# Design review: a nanobody against a *Prymnesium polylepis* thioredoxin domain-containing protein

Target sequence: MPSDYQAGANVLDLLDVVRWNAGNTIHRPHSSRVVEVVSAAGLEKLLAQNRLVLVAFTTRWCSRCLTLSAEFDAASALLAAANPPVVLGSVNIDDPLNRQLTTRFAILSFPVGKIFHRGRFVGDFMGGSEAHEIVAEMLTIRDDLQLAETIEFREKDEL

Starting nanobody, numbered sequentially along the chain: QVQLQESGGGLVQPGGSLRLSCAASGSTSSIAVMGWYRQVPGKERELVATILSGGLTDFADSARGRFTISRGNAKNTVYLQMNNLKPEDTAVYYCWSLQRGLSRAETWGQGTQVTVSS

This is the structural model for those sequences.
Amino acid sequence: MPSDYQAGANVLDLLDVVRWNAGNTIHRPHSSRVVEVVSAAGLEKLLAQNRLVLVAFTTRWCSRCLTLSAEFDAASALLAAANPPVVLGSVNIDDPLNRQLTTRFAILSFPVGKIFHRGRFVGDFMGGSEAHEIVAEMLTIRDDLQLAETIEFREKDEL
Amino acid sequence: QVQLQESGGGLVQPGGSLRLSCAASGSTSSIAVMGWYRQVPGKERELVATILSGGLTDFADSARGRFTISRGNAKNTVYLQMNNLKPEDTAVYYCWSLQRGLSRAETWGQGTQVTVSS
């Protein structure tokens, strides 16, 4: 399928759309850099591998979640290209392997964005929901966190 | 220029609670980070909690779960709520702030004493 994959990308995209509509397979545009989280262990891996992560928690019965998904796709490419990058992840709680995460993070409504820095939860995303708003807010947060880290590092060096 | 005014320190019994306040004035719109440090005499100053202008928070391990940090309605006042206080929390608590931009100006408050003893 490697050679046919390049020629048949539209067929594979259609198959992915069908699996997404079945609720356990998630399809995103090829330009998207959103990391789809499929288990609690997958979330831990994402957070361990990336310094700053915004994770959207969603469910398929939520119309605002569908709108946000498109905005995340668009924002993710811009944020992944940033230096240092910001990674966007998505957790669909309809998947049984993800359901325990709603209790762990006290999630009461959807969608909700949660921000993680150096593997720790640091707060909810409170910016606007359009891609350019998501990008702008996350880059501001990135810069502020870098500034705070600079002071933390300076204190250690004084020892 | 930013100025910081702390309040809320005092004497409390172990297991008690205190709420520290820090009011910022001056050029506050450029503040990126505010927070609290503490210092025990003879020891280095240590970070306790931070809050970004956007409301994100982080805590030292010794404070996590017992302390919360929040911002007032006008966003120029920061609170440190300290619960289940222990004798080892005894220190001078300093509010601090850090501005964005090339200056990256850092401002400290005068300090407020917190004493936890029976």

All structures and outcomes described here were predicted rather than measured, and real binding may differ.

## 1. Leu52Pro

Against the target, the Leu52Pro form was predicted to perform far worse than the starting design. Leu52, in CDR2, had rested against the target's helical residues Asp144 and Leu145, whereas the variant could not be placed reliably. Proline probably removed that packing and may also have distorted the backbone.

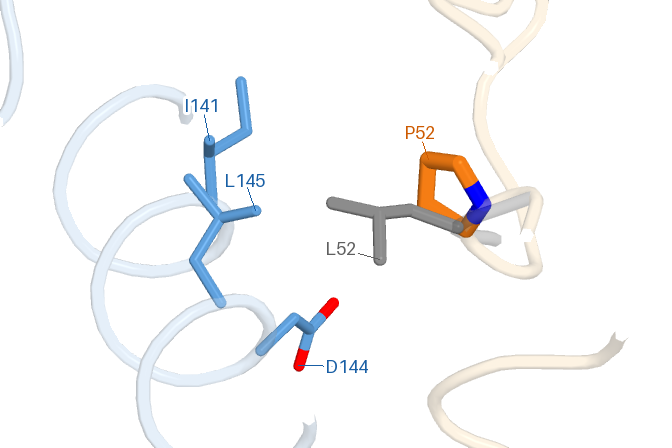
Leu52Pro laid onto the earlier pose, with the old side chain gray, the new one orange, and target Ile141, Asp144 and Leu145 blue. In every panel, a dashed line is a polar contact in that particular model; a bond that most other predictions lack is treated as absent in the text.

## 2. Ser103Arg

Ser103Arg raised predicted affinity and gave a new running best. Neither side chain at this CDR3 position touched the target consistently. Elsewhere, binder Val33 gained packing with target Ala148 and binder Asp58 with target Val122, while binder Ala32 lost target Asp144. Any benefit appeared to be indirect.

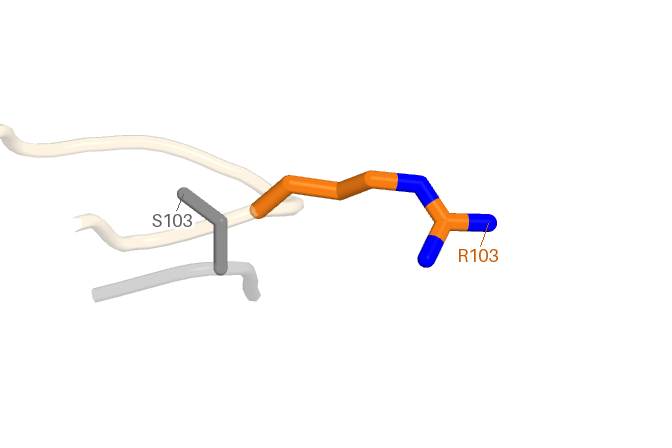
Ser103Arg, with no target residue near enough to draw.

## 3. Val33Tyr

Introduced into the binder, Val33Tyr severely compromised modelled affinity. Val33, in CDR1, had sat against target Asp144 and Ala148, one helical turn apart. With tyrosine, no dependable binding arrangement emerged, suggesting too little room for an aromatic ring.

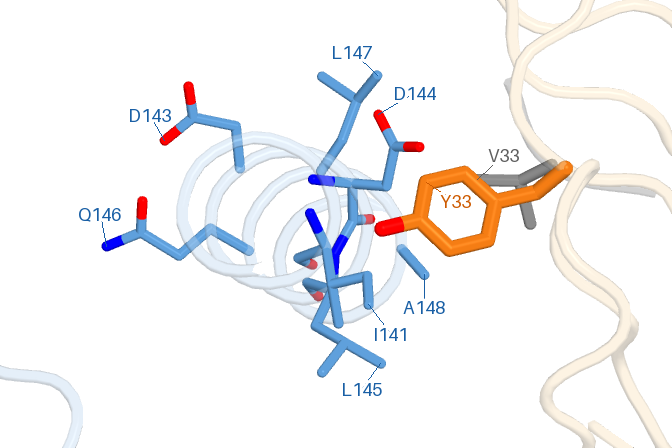
Val33Tyr overlaid on the earlier pose near target Asp144, Leu147 and Ala148.

## 4. Leu56Phe

For Leu56Phe, computed binding showed a loss relative to the running best. Leu56, in CDR2, had nestled among target Ile115, Val122, Gly123 and Ile141. Phenylalanine met target Val122 and Leu145, and the binder shifted.

New contacts formed, including a hydrogen bond from binder Ser53 to target Asp144. However, binder Thr57 lost its backbone hydrogen bond to target Val122, and binder Asp58 its salt bridge to target Arg118. The ring seemed to fit only by displacing its neighbours.

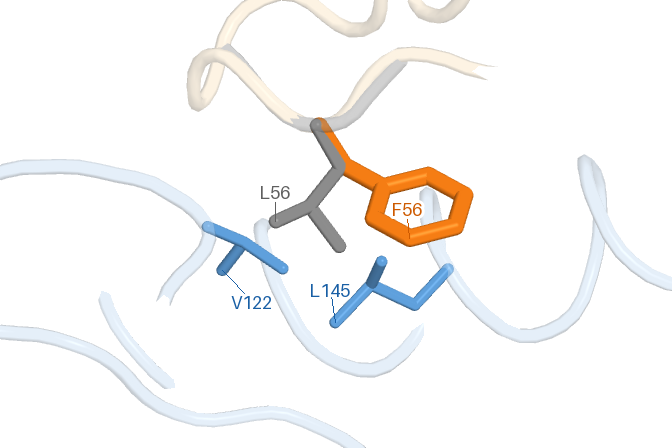
Leu56Phe beside target Val122 and Leu145, with the old binder laid onto the new pose.

## 5. Arg100Gln

Following Arg100Gln, the complex was predicted to be much less stable. Arg100, in CDR3, had formed a salt bridge with target Asp144, and the variant's placement was uncertain. Shorter, neutral glutamine presumably could not replace that charge pairing.

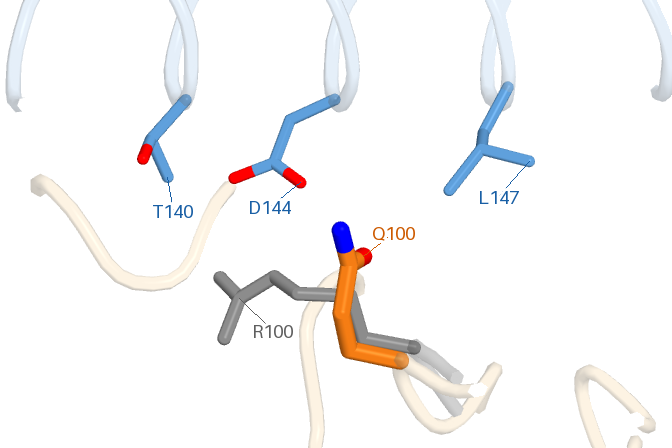
Arg100Gln with target Thr140, Asp144 and Leu147.

## 6. Asp58Glu

The Asp58Glu form performed far better than the running best in the prediction and was carried forward with Ser103Arg. Asp58, in CDR2, had paired with target Arg118 and Arg120 and touched Val122. Glutamate kept the Arg118 and Val122 contacts, gave up Arg120, and added packing and a hydrogen bond with target His117. Its extra methylene probably supplied the reach to engage the histidine.

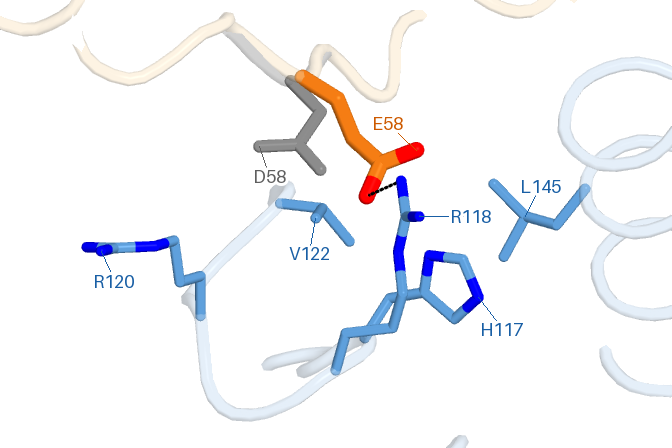
Asp58Glu among target His117, Arg118, Arg120 and Val122.

## 7. Glu58Met

Glu58Met sharply lowered the binder's expected affinity. Methionine lay against target Val122 and Leu145 but lost glutamate's interactions with target His117 and Arg118. Binder Leu47, Trp96 and Arg104 also lost contacts along the target helix. Hydrophobic packing was apparently a poor substitute for a carboxylate here.

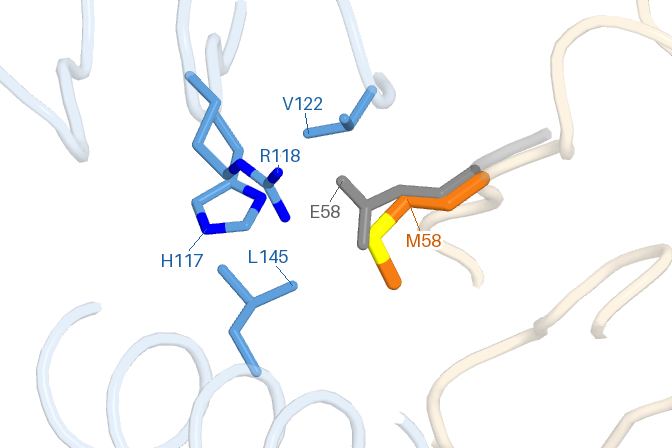
Glu58Met with target His117, Arg118, Val122 and Leu145.

## 8. Gln99Glu

With Gln99Glu introduced, predicted affinity was roughly conserved, and the mutation was not kept. Gln99, in CDR3, had made no persistent contact, and glutamate only grazed target Leu147. The added charge seemed to find no partner.

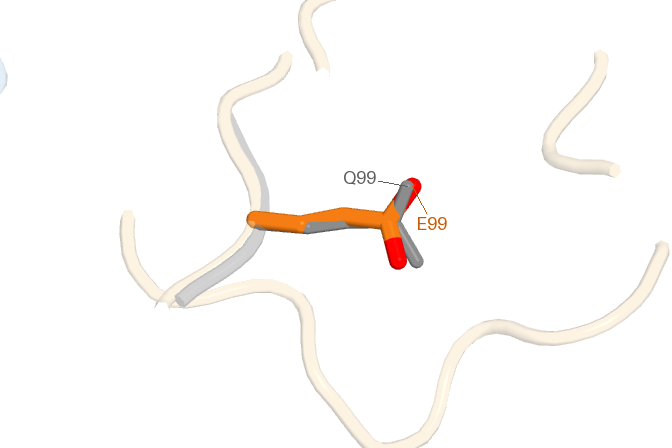
Gln99Glu, with no target residue within drawing distance.

## 9. Leu98Met

Modelled binding of the Leu98Met variant was about on a par with the running best, which stayed unchanged. Methionine preserved this CDR3 position's contact with target Leu147 and also reached target Ile151, as did binder Tyr37. The extra packing brought no evident advantage.

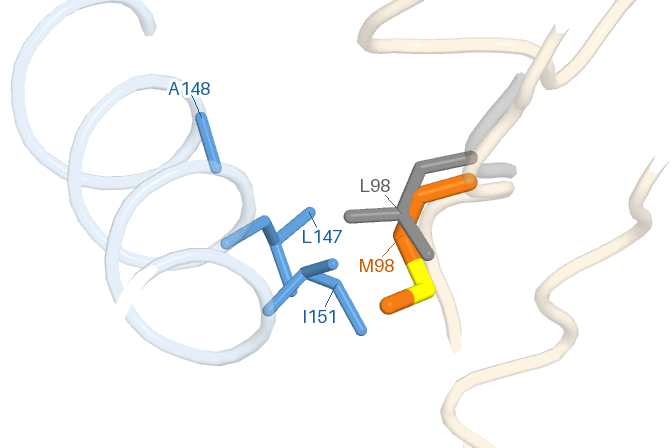
Leu98Met beside target Leu147, Ala148 and Ile151.

## 10. Thr57Asp

Following Thr57Asp, the modelled complex was less stable. Both residues made the same backbone hydrogen bond from CDR2 to target Val122, so the contacts did not explain the loss. One possibility was that threonine better suited the extended backbone needed for strand pairing.

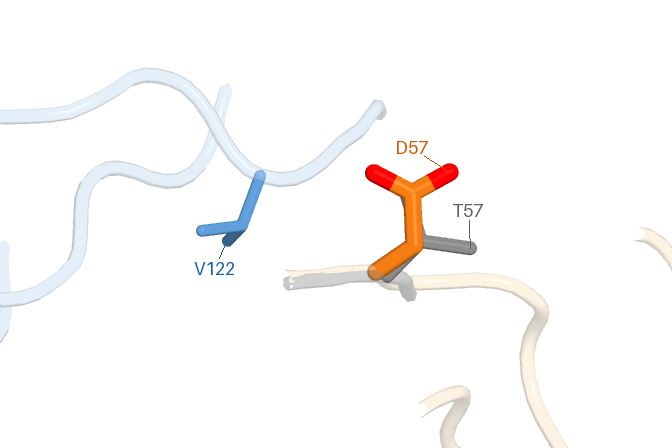
Thr57Asp next to target Val122.

## 11. Leu56Val

Against the target, the Leu56Val form was predicted to fare far worse than the running best. Valine still touched target Val122 and Ile141 but no longer reached Ile115 or Gly123. Binder Val33, Tyr37 and Trp96 also lost contacts with the target helix. Together with step 4, this suggested a site sensitive to both size and shape.

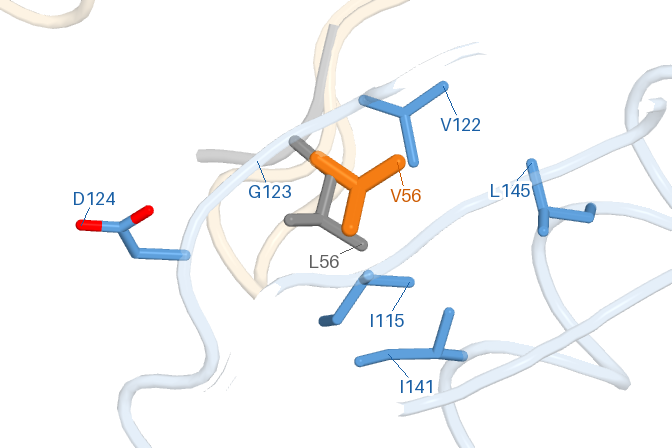
Leu56Val among target Ile115, Val122, Gly123 and Ile141.

## 12. Arg100Tyr

Arg100Tyr greatly reduced computed affinity. Where arginine had paired with target Asp144, tyrosine left the binder without a convincing position on the target. Like glutamine, it could form hydrogen bonds but lacked a positive charge, which strengthened the case for the salt bridge.

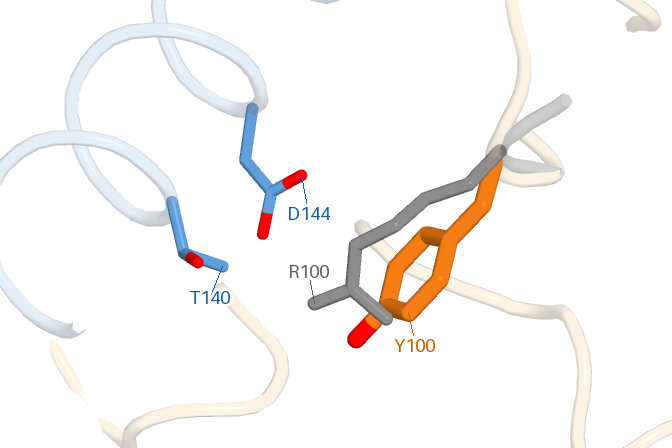
Arg100Tyr superimposed on the earlier pose near target Thr140 and Asp144.

## 13. Leu56Lys

Placed in the binder, Leu56Lys badly compromised predicted affinity. Leucine had packed among target Ile115, Val122, Gly123 and Ile141, but lysine yielded no reliable complex. Burying a charge among these nonpolar residues was probably too costly.

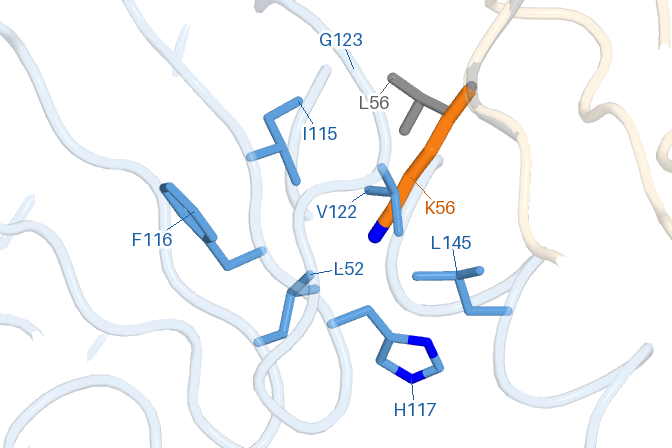
Leu56Lys laid onto the earlier pose near target Ile115, His117, Val122 and Leu145.

## 14. Val33Leu

For Val33Leu, the result was a large loss in predicted binding relative to the running best. Leucine touched target Asp144 and Ala148 just as valine had. Nearby, binder Trp96 lost target Ala148, while binder Leu98 gained target Ile151. These modest changes did not fully explain the drop, although crowding would fit both this result and step 3.

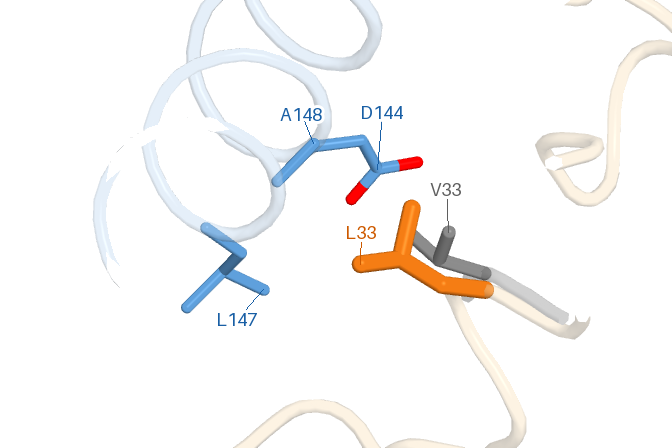
Val33Leu with target Asp144, Leu147 and Ala148.

## 15. Leu98Ala

Following Leu98Ala, the complex was predicted to be more stable, and this variant became the running best. Alanine retained the contact with target Leu147. Binder Glu106 gained packing against target Ile151, while binder Arg104 lost target Leu147. Since leucine and methionine had performed alike, removing bulk may have let CDR3 settle better against the helix.

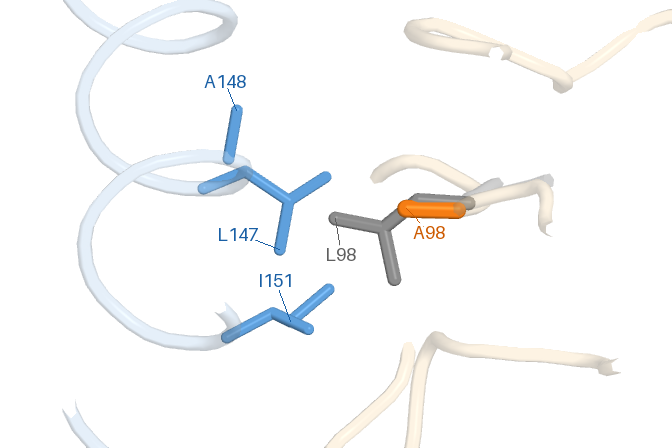
Leu98Ala beside target Leu147, Ala148 and Ile151.

## 16. Ala105Leu

In the prediction, the Ala105Leu form performed about as well as the running best and was not retained. Ala105, in CDR3, had touched target Leu147, whereas leucine made no lasting contact. That small interaction seemed dispensable.

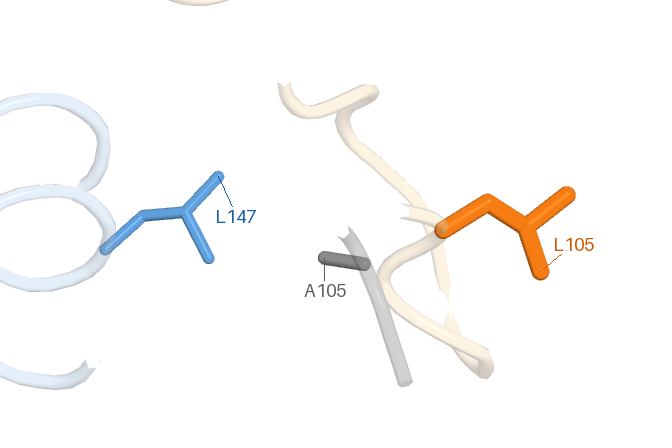
Ala105Leu near target Leu147.

## The resulting design

The best design overall combined Asp58Glu, Leu98Ala and Ser103Arg. It had a confidently modelled interface and was predicted to bind far better than the starting nanobody.

Final sequence: QVQLQESGGGLVQPGGSLRLSCAASGSTSSIAVMGWYRQVPGKERELVATILSGGLTEFADSARGRFTISRGNAKNTVYLQMNNLKPEDTAVYYCWSAQRGLRRAETWGQGTQVTVSS

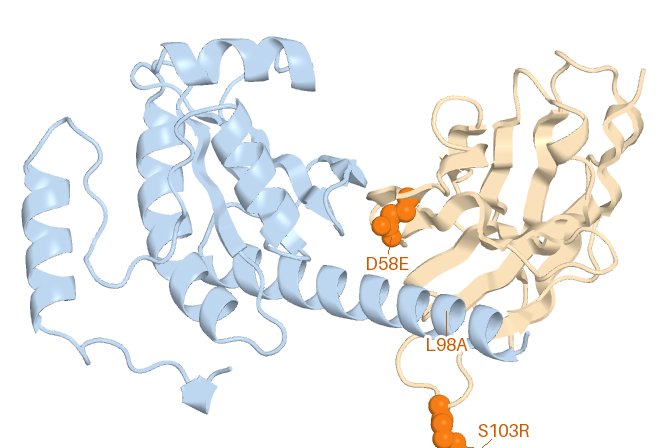
The final complex, with the target pale blue, the binder pale orange and the mutated side chains as orange spheres.

## What the predictions favored

At the target's strands, the predictions favored a closely fitted CDR2. Binder position 56 needed leucine's size and nonpolar character, since phenylalanine, valine and lysine all did worse. Position 58 did best with glutamate, which reached both target His117 and Arg118. Between them, threonine was preferred to aspartate where the backbone paired with target Val122.

Around target Asp144, the favored binder residues were a compact Val33, a hydrophobic Leu52 and a positively charged Arg100. Other tested CDR3 positions were more forgiving: 99 and 105 each tolerated a mutation, 98 preferred a small alanine, and 103 benefited from arginine without a steady contact.

The changes to avoid above all, given their large predicted losses, were added bulk at binder position 33, proline at 52, a shorter or positively charged side chain at 56, and removal of the charge at 58 or 100.